# Shaping a minibinder against an actinomycete aspartate/glutamate racemase

The target was an aspartate/glutamate racemase from Actinomycetes, a member of an enzyme family that interconverts L- and D-amino acids.

Target sequence: MTTIGFLHTSAVHVPTFDGLTHQTWPLLATIHVVDETLLTQARAEGPEATRTAVLARLNELNYHGADIVCCTCSTIGDIAEQAEIDLPVFRVDRPMARRAVALGPRIGVVAALESTLKPTRDLIAQEAEAASIAISVELVVAGHSWSLFEAGDMEGYIRVITESALALEGRVDVIVLAQASMAPAERHLIGLSVPILSSPRLAVEHAATSSELTVPQRG

The site comprised an N-terminal helix, the β-strand beside it and neighbouring helices. A 68-residue minibinder met this surface with its own strand and its first and third helices.

Starting binder: RTIIITPEESARIFDTIIAKLNEYLEENPDNTDSAREIYDKIDFSDLSDIDEKILFYYFLFVYFQIVQ

This is the structural model for those sequences.
Amino acid sequence: MTTIGFLHTSAVHVPTFDGLTHQTWPLLATIHVVDETLLTQARAEGPEATRTAVLARLNELNYHGADIVCCTCSTIGDIAEQAEIDLPVFRVDRPMARRAVALGPRIGVVAALESTLKPTRDLIAQEAEAASIAISVELVVAGHSWSLFEAGDMEGYIRVITESALALEGRVDVIVLAQASMAPAERHLIGLSVPILSSPRLAVEHAATSSELTVPQRG
Amino acid sequence: RTIIITPEESARIFDTIIAKLNEYLEENPDNTDSAREIYDKIDFSDLSDIDEKILFYYFLFVYFQIVQ
Repeated sequence: MTTIGFLHTSAVHVPTFDGLTHQTWPLLATIHVVDETLLTQARAEGPEATRTAVLARLNELNYHGADIVCCTCSTIGDIAEQAEIDLPVFRVDRPMARRAVALGPRIGVVAALESTLKPTRDLIAQEAEAASIAISVELVVAGHSWSLFEAGDMEGYIRVITESALALEGRVDVIVLAQASMAPAERHLIGLSVPILSSPRLAVEHAATSSELTVPQRG
Repeated sequence: RTIIITPEESARIFDTIIAKLNEYLEENPDNTDSAREIYDKIDFSDLSDIDEKILFYYFLFVYFQIVQ
């Protein structure tokens, strides 16, 4: 049985990825490690300061039998991918960024945290360069939305994210919901004239299809 | 400070929340309460070993699957 490991810096992501994986690939197992201090440290001292702790969390996931690891925090995603460990590791938003570049060239990005802006822009640029595709990025910061998320007001958070995404319609070819927590906004955006991308479904699909055992998706 | 959720813990959490939320909704068919209000009314003492933030987020996930 293939086991997907998840490294989280927020507890909210545990049931999101756990539920999504169980619903779409029920033969896969999941193991989750949450360490909220990684994001705190990255914001205070920069993501490079987290290298040792990230490696320790990845080793814990490996010990518990993870065959591949998804790091669900974009702020430390590059650190996780750079870790010197005999374990495939990818950041949650890489499959989404690759898809956005393919759908562009005008890419709209909705973010809730200022700390997400640079890692997301850099990731999209990396994927665009790798594909030799010229793109442009328009960023919308959904101000105050993160305080709703931290307060547990998920309905309010999703509403503000949805409104921010709607504001991009007509100006872009694809809309990227930069943070995994935003995925529930997709159901409110189905009728838009452009594709809406969120990271959790694409990340789980990537993990499921990258294993040596291909497991049929439940349709 | 590190939290680990295993597959067995995940199954227990989901099964418990699904059962309790379904029971609540069956007993309260005209409910107009918010997700937070429903969470606060349900007795989750049998999951008291689970970090409260994680438990609430699991509840929200199930809530949006069942109530939406």

All structures and outcomes described here were computed from models of the interface, not measured. Each mutant was made from, and compared with, the best design so far, called the incumbent. Mutations always refer to the binder.

## The paired strands and the third helix

The first mutant, R1→H, Y57→Q and Q65→Y, was a poorer predicted binder than the starting design. Q57 stayed against target V12 and P15 but lost A11, while Y65 exchanged a hydrogen bond to target Q23 for contact with P184. H1 settled against target T37. Either loss could have contributed.

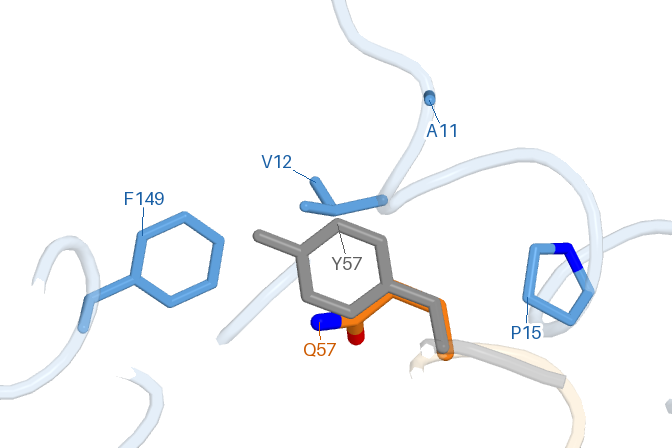
Y57→Q beside target A11, V12, P15 and F149, with the old side chain gray, the new one orange and target residues blue. Dashes in these pictures mark polar contacts in a single prediction; the text counts only contacts that most of the models share.

With T2→I and A35→Y, the design was predicted to bind more tightly, and both mutations entered the incumbent. T2 had only grazed the target, whereas I2 rested against target D35 and R57, and binder I3 gained target V34. Y35, in the second helix, made no steady contact. Better packing along the strand was a plausible cause, although neither mutation was tested alone.

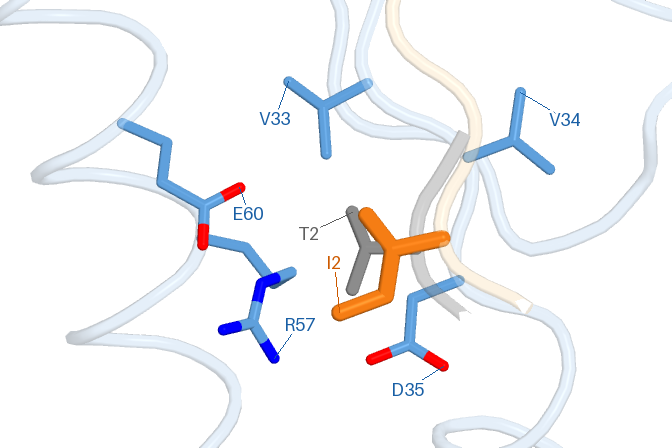
T2→I with target V33, V34, D35, R57 and E60.

Combining R1→M, I2→P and I5→Y gave a much poorer predicted binder. M1 lost target T37 and binder I3 lost target V34, although P2 kept its predecessor's partners and Y5 added V34 to V14 and H32. Proline lacks a backbone NH and suits strands poorly, but the bulk of Y5 could also have disturbed the pairing.

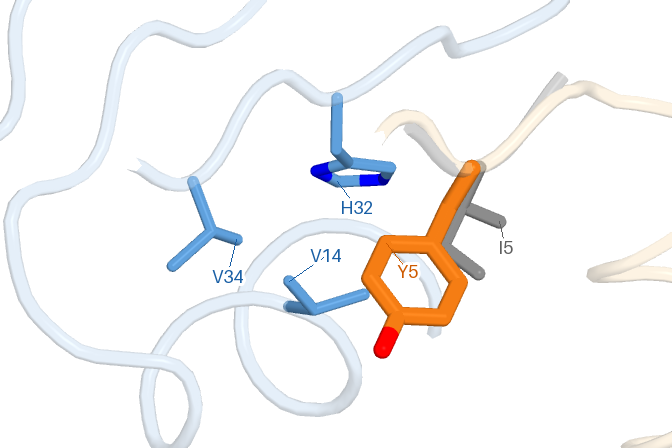
I5→Y with target V14, H32 and V34.

The mutant carrying T6→I, Y57→W and Y58→I was predicted to bind more weakly. The larger W57 reached target A11, G152 and M154. However, I58 retained only target P15, giving up V14 and the tyrosine's hydrogen bond to D18, and I6 left target I31. The wider reach of W57 apparently did not offset these losses.

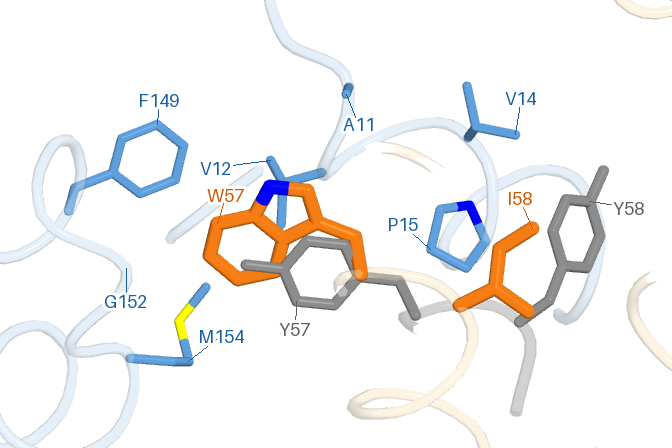
Y57→W and Y58→I with target A11, V12, V14, P15, F149, G152 and M154.

Y58→R alone made a far poorer predicted binder. Arginine formed a salt bridge with target D18 and still touched P15, but lost V14, and binder Q65 lost its bond to target Q23. A flexible, charged chain seemed a poor replacement for a ring that both covered nonpolar surface and donated a hydrogen bond.

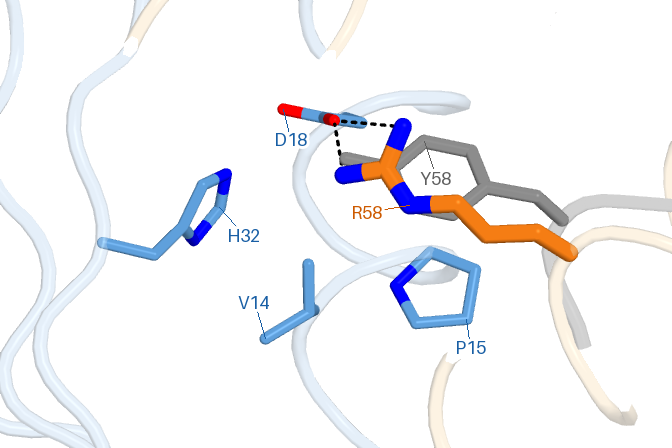
Y58→R with target V14, P15, D18 and H32.

After I54→A, the design was predicted to bind more weakly. Isoleucine had spanned target A11 and V14, whereas alanine reached only A11, suggesting that this patch needed a larger nonpolar side chain. Binder D51 also came near the like-charged target E36.

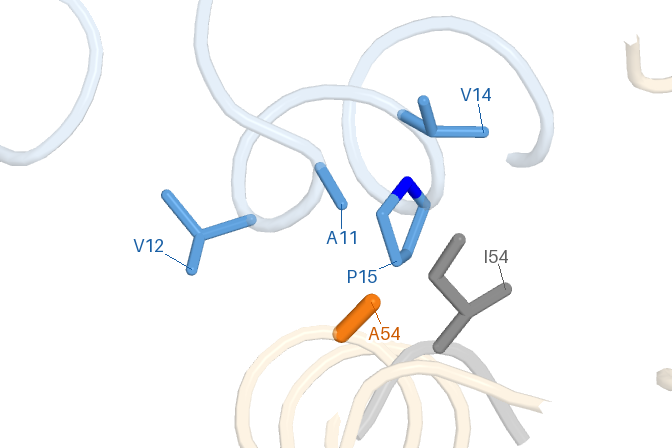
I54→A with target A11, V12, V14 and P15.

I54→T together with Q65→E yielded a poorer predicted binder. E65 gained a salt bridge to target R187 and kept a hydrogen bond to Q23, now involving backbone. The smaller, more polar T54 merely brushed target A11 and P15, a loss consistent with the alanine result.

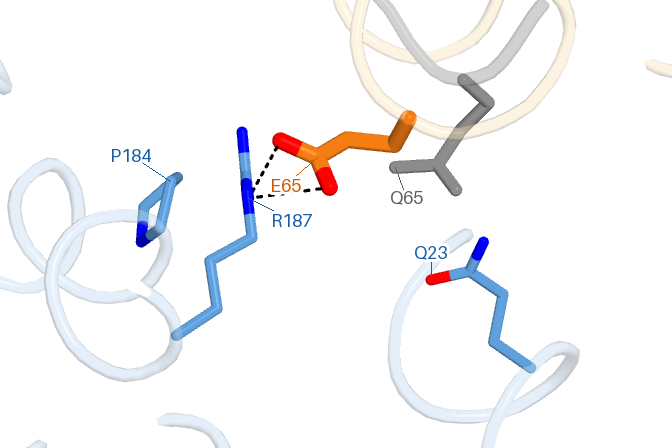
Q65→E with target Q23, P184 and R187, the old binder laid onto the new pose.

The combination of R1→E, Y57→F and Y58→Q was predicted to bind far more weakly. It could not be placed reliably on the target, so no new contacts could be interpreted. It had altered both tyrosines that covered target P15, including the one bonded to D18.

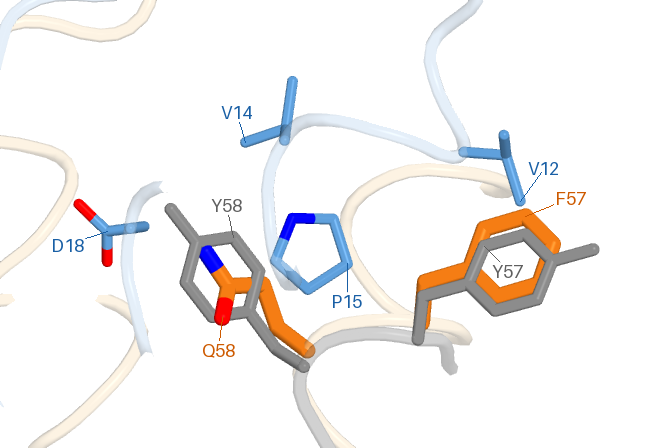
Y58→Q and Y57→F with target V12, V14, P15 and D18.

The single mutation I5→N produced a much better predicted binder, which became the incumbent. I5 had lain against target V14 and H32, pairing with the H32 backbone. In a shifted pose, N5 paired with target T30 instead and hydrogen-bonded to D18. Binder I3 took over the contact with target V14 and lost its backbone bond to V34, while I2 moved to target V33 and H64. The strand appeared to have slipped by two residues, giving the aspartate a polar partner while keeping the valine covered.

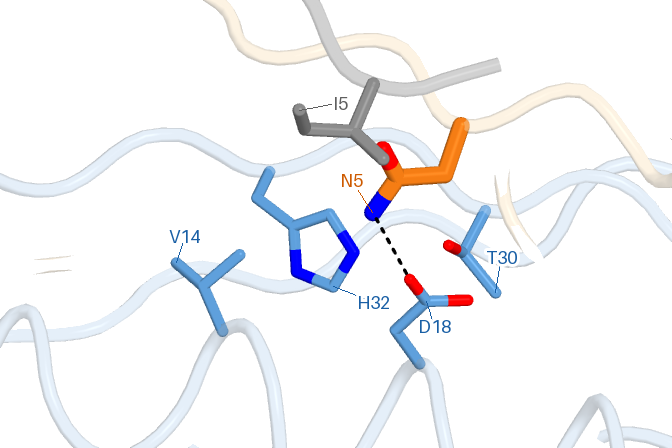
I5→N with target V14, D18, T30 and H32, the old binder laid onto the new pose.

## The helical contacts and their margins

Y35→A, I54→L and Y63→W together were predicted to bind more tightly, and all three were carried forward. In the shifted pose I54 had scarcely reached the target, but L54 fitted against target V14 and P15. W63 met target E155 where Y63 had had no stable partner, and binder F64 gained target I158. The restored A35 traded the tyrosine's contacts with target M154 and E155 for a backbone hydrogen bond to E155. Added packing probably helped, though no single mutation could be credited.

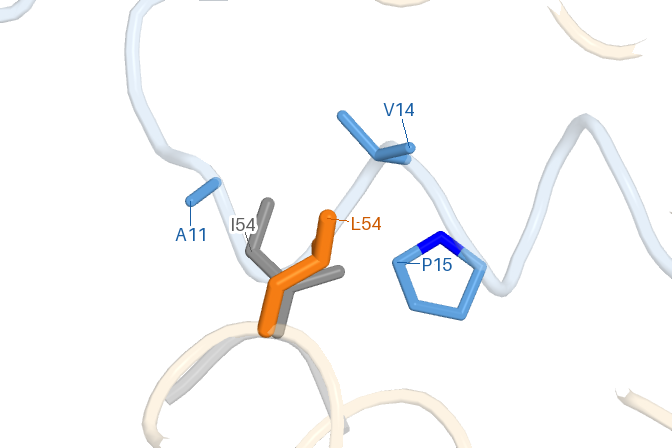
I54→L with target A11, V14 and P15.

A11→L, in the binder's first helix, gave a poorer predicted binder. Leucine leaned on target H22, which alanine had hardly reached, but binder P7 moved from target L27, L28 and A29 towards H22. The added bulk may have levered this helix off the target loop.

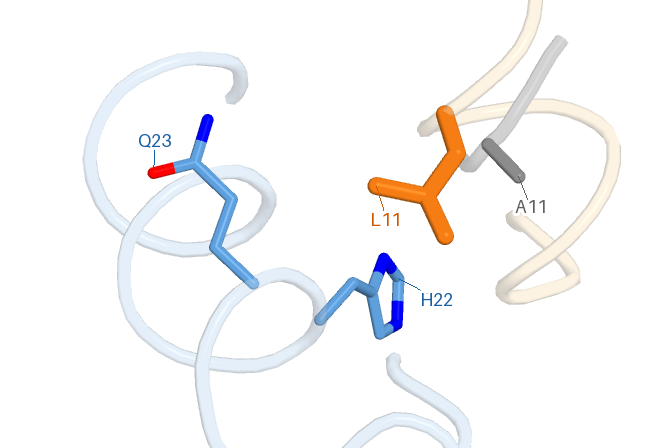
A11→L with target H22 and Q23.

The Y58→F and F64→K mutant was predicted to bind much more weakly. F58 still covered target P15 and added V14, but had no hydroxyl to bond with D18. K64 largely abandoned the nonpolar patch of target M154, I158 and P184 that phenylalanine had occupied. Both losses were plausible causes.

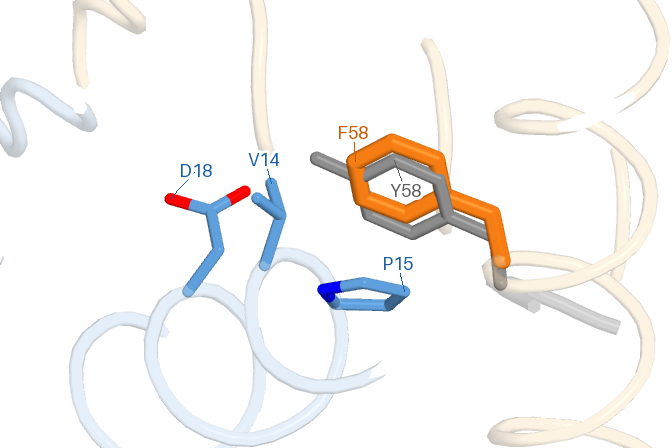
Y58→F with target V14, P15 and D18.

With binder A11→F, the design was a poorer predicted binder. The ring reached target H22 and P26, yet binder P7 lost target L27 and A29, and binder S10 switched its hydrogen bond from target D18 to H22. As with leucine, new local contact seemed to cost the helix its seating.

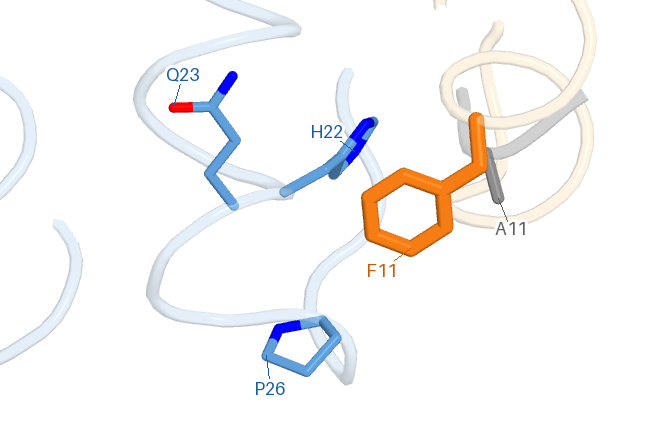
A11→F with target H22, Q23 and P26.

S10→T, A35→Y and Q68→Y made a design predicted to bind far more weakly. Y68 added target E155 and I158 to the existing H188 contact, and Y35 bonded to the backbone of target G152 and M154. However, T10 lacked serine's hydrogen bond to target D18, and binder N5 no longer nestled against that residue. Disruption around D18 may have outweighed the peripheral gains, although the contacts did not clearly explain so large a decline.

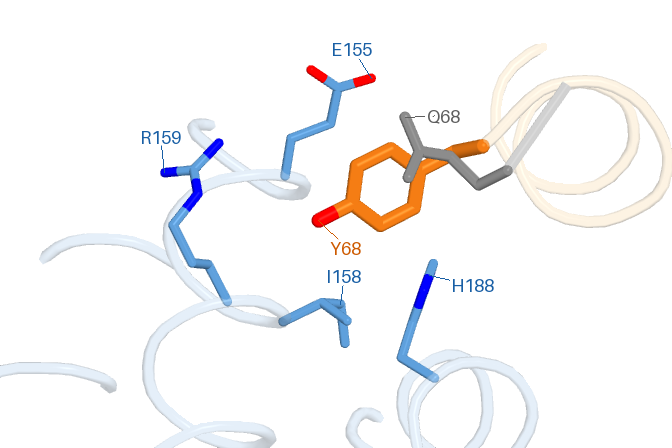
Q68→Y with target E155, I158, R159 and H188.

## The strand and the adjoining target helix

I4→Y was predicted to bind about as tightly as the incumbent and was not retained. Tyrosine kept target I31 and added A29, while binder I2 lost target V33 and binder I3 lost side-chain contact with target H32. The position appeared to tolerate a ring without profiting from it.

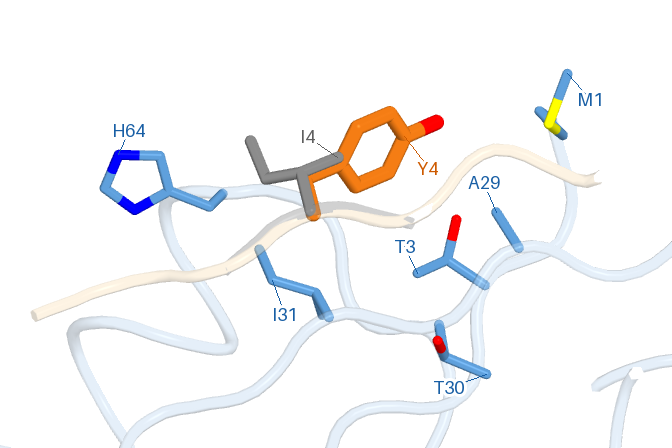
I4→Y with target M1, T3, A29, T30, I31 and H64.

The pair I3→K and Y58→F gave a poorer predicted binder. K3 preserved the backbone bond to target H32 but lost isoleucine's packing against V14 and H32. F58 kept target P15 and lost D18. Either the uncovered valine or the missing hydroxyl could have been responsible.

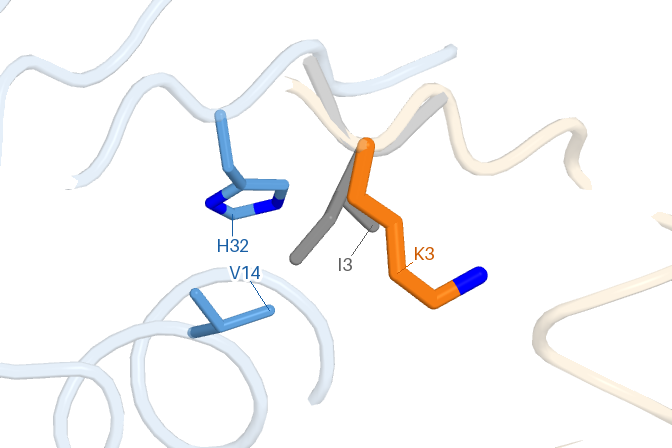
I3→K with target V14 and H32.

## The resulting interface

The best design overall carried T2→I, I5→N, I54→L and Y63→W. It was a far better predicted binder than the starting design, and its interface was modelled with confidence.

Final binder: RIIINTPEESARIFDTIIAKLNEYLEENPDNTDSAREIYDKIDFSDLSDIDEKLLFYYFLFVWFQIVQ

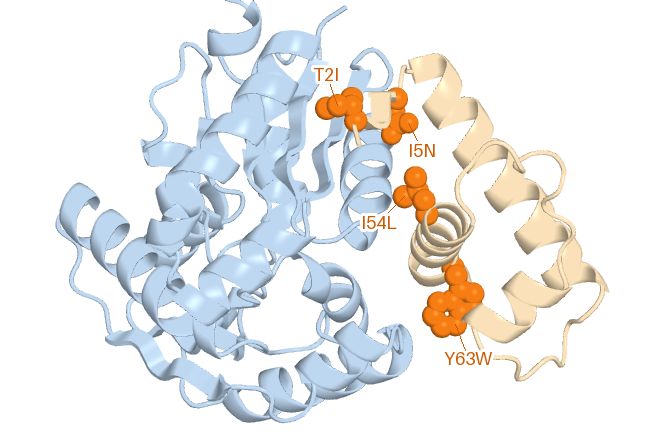
The final complex, with the target pale blue, the binder pale orange and side chains that differ from the start shown as orange spheres.

The predictions favored a binder strand paired with target T30 and H32, with nonpolar I2 and I3 covering target V33 and V14. They also favored neutral hydrogen-bonding partners around target D18, supplied by binder N5, S10 and Y58. Asparagine at position 5 gave the clearest single gain, and every mutant that replaced Y58 fared worse, though only arginine was tested alone.

Along the third helix, the preferred design placed leucine at 54 and aromatic rings at 57, 58 and 61 around target P15. W63 lay against target E155, F64 covered target M154, I158 and P184, and Q65 bonded to target Q23.

The predictions disfavored bulk at binder position 11, where alanine left P7 seated on the target loop, and small side chains at 54. Lysine at the nonpolar positions 3 and 64 was also suspect, though tested only in combination. New salt bridges and peripheral contacts did not improve predicted binding when the packing on target V14 and P15, or the hydrogen bonds to D18, were given up.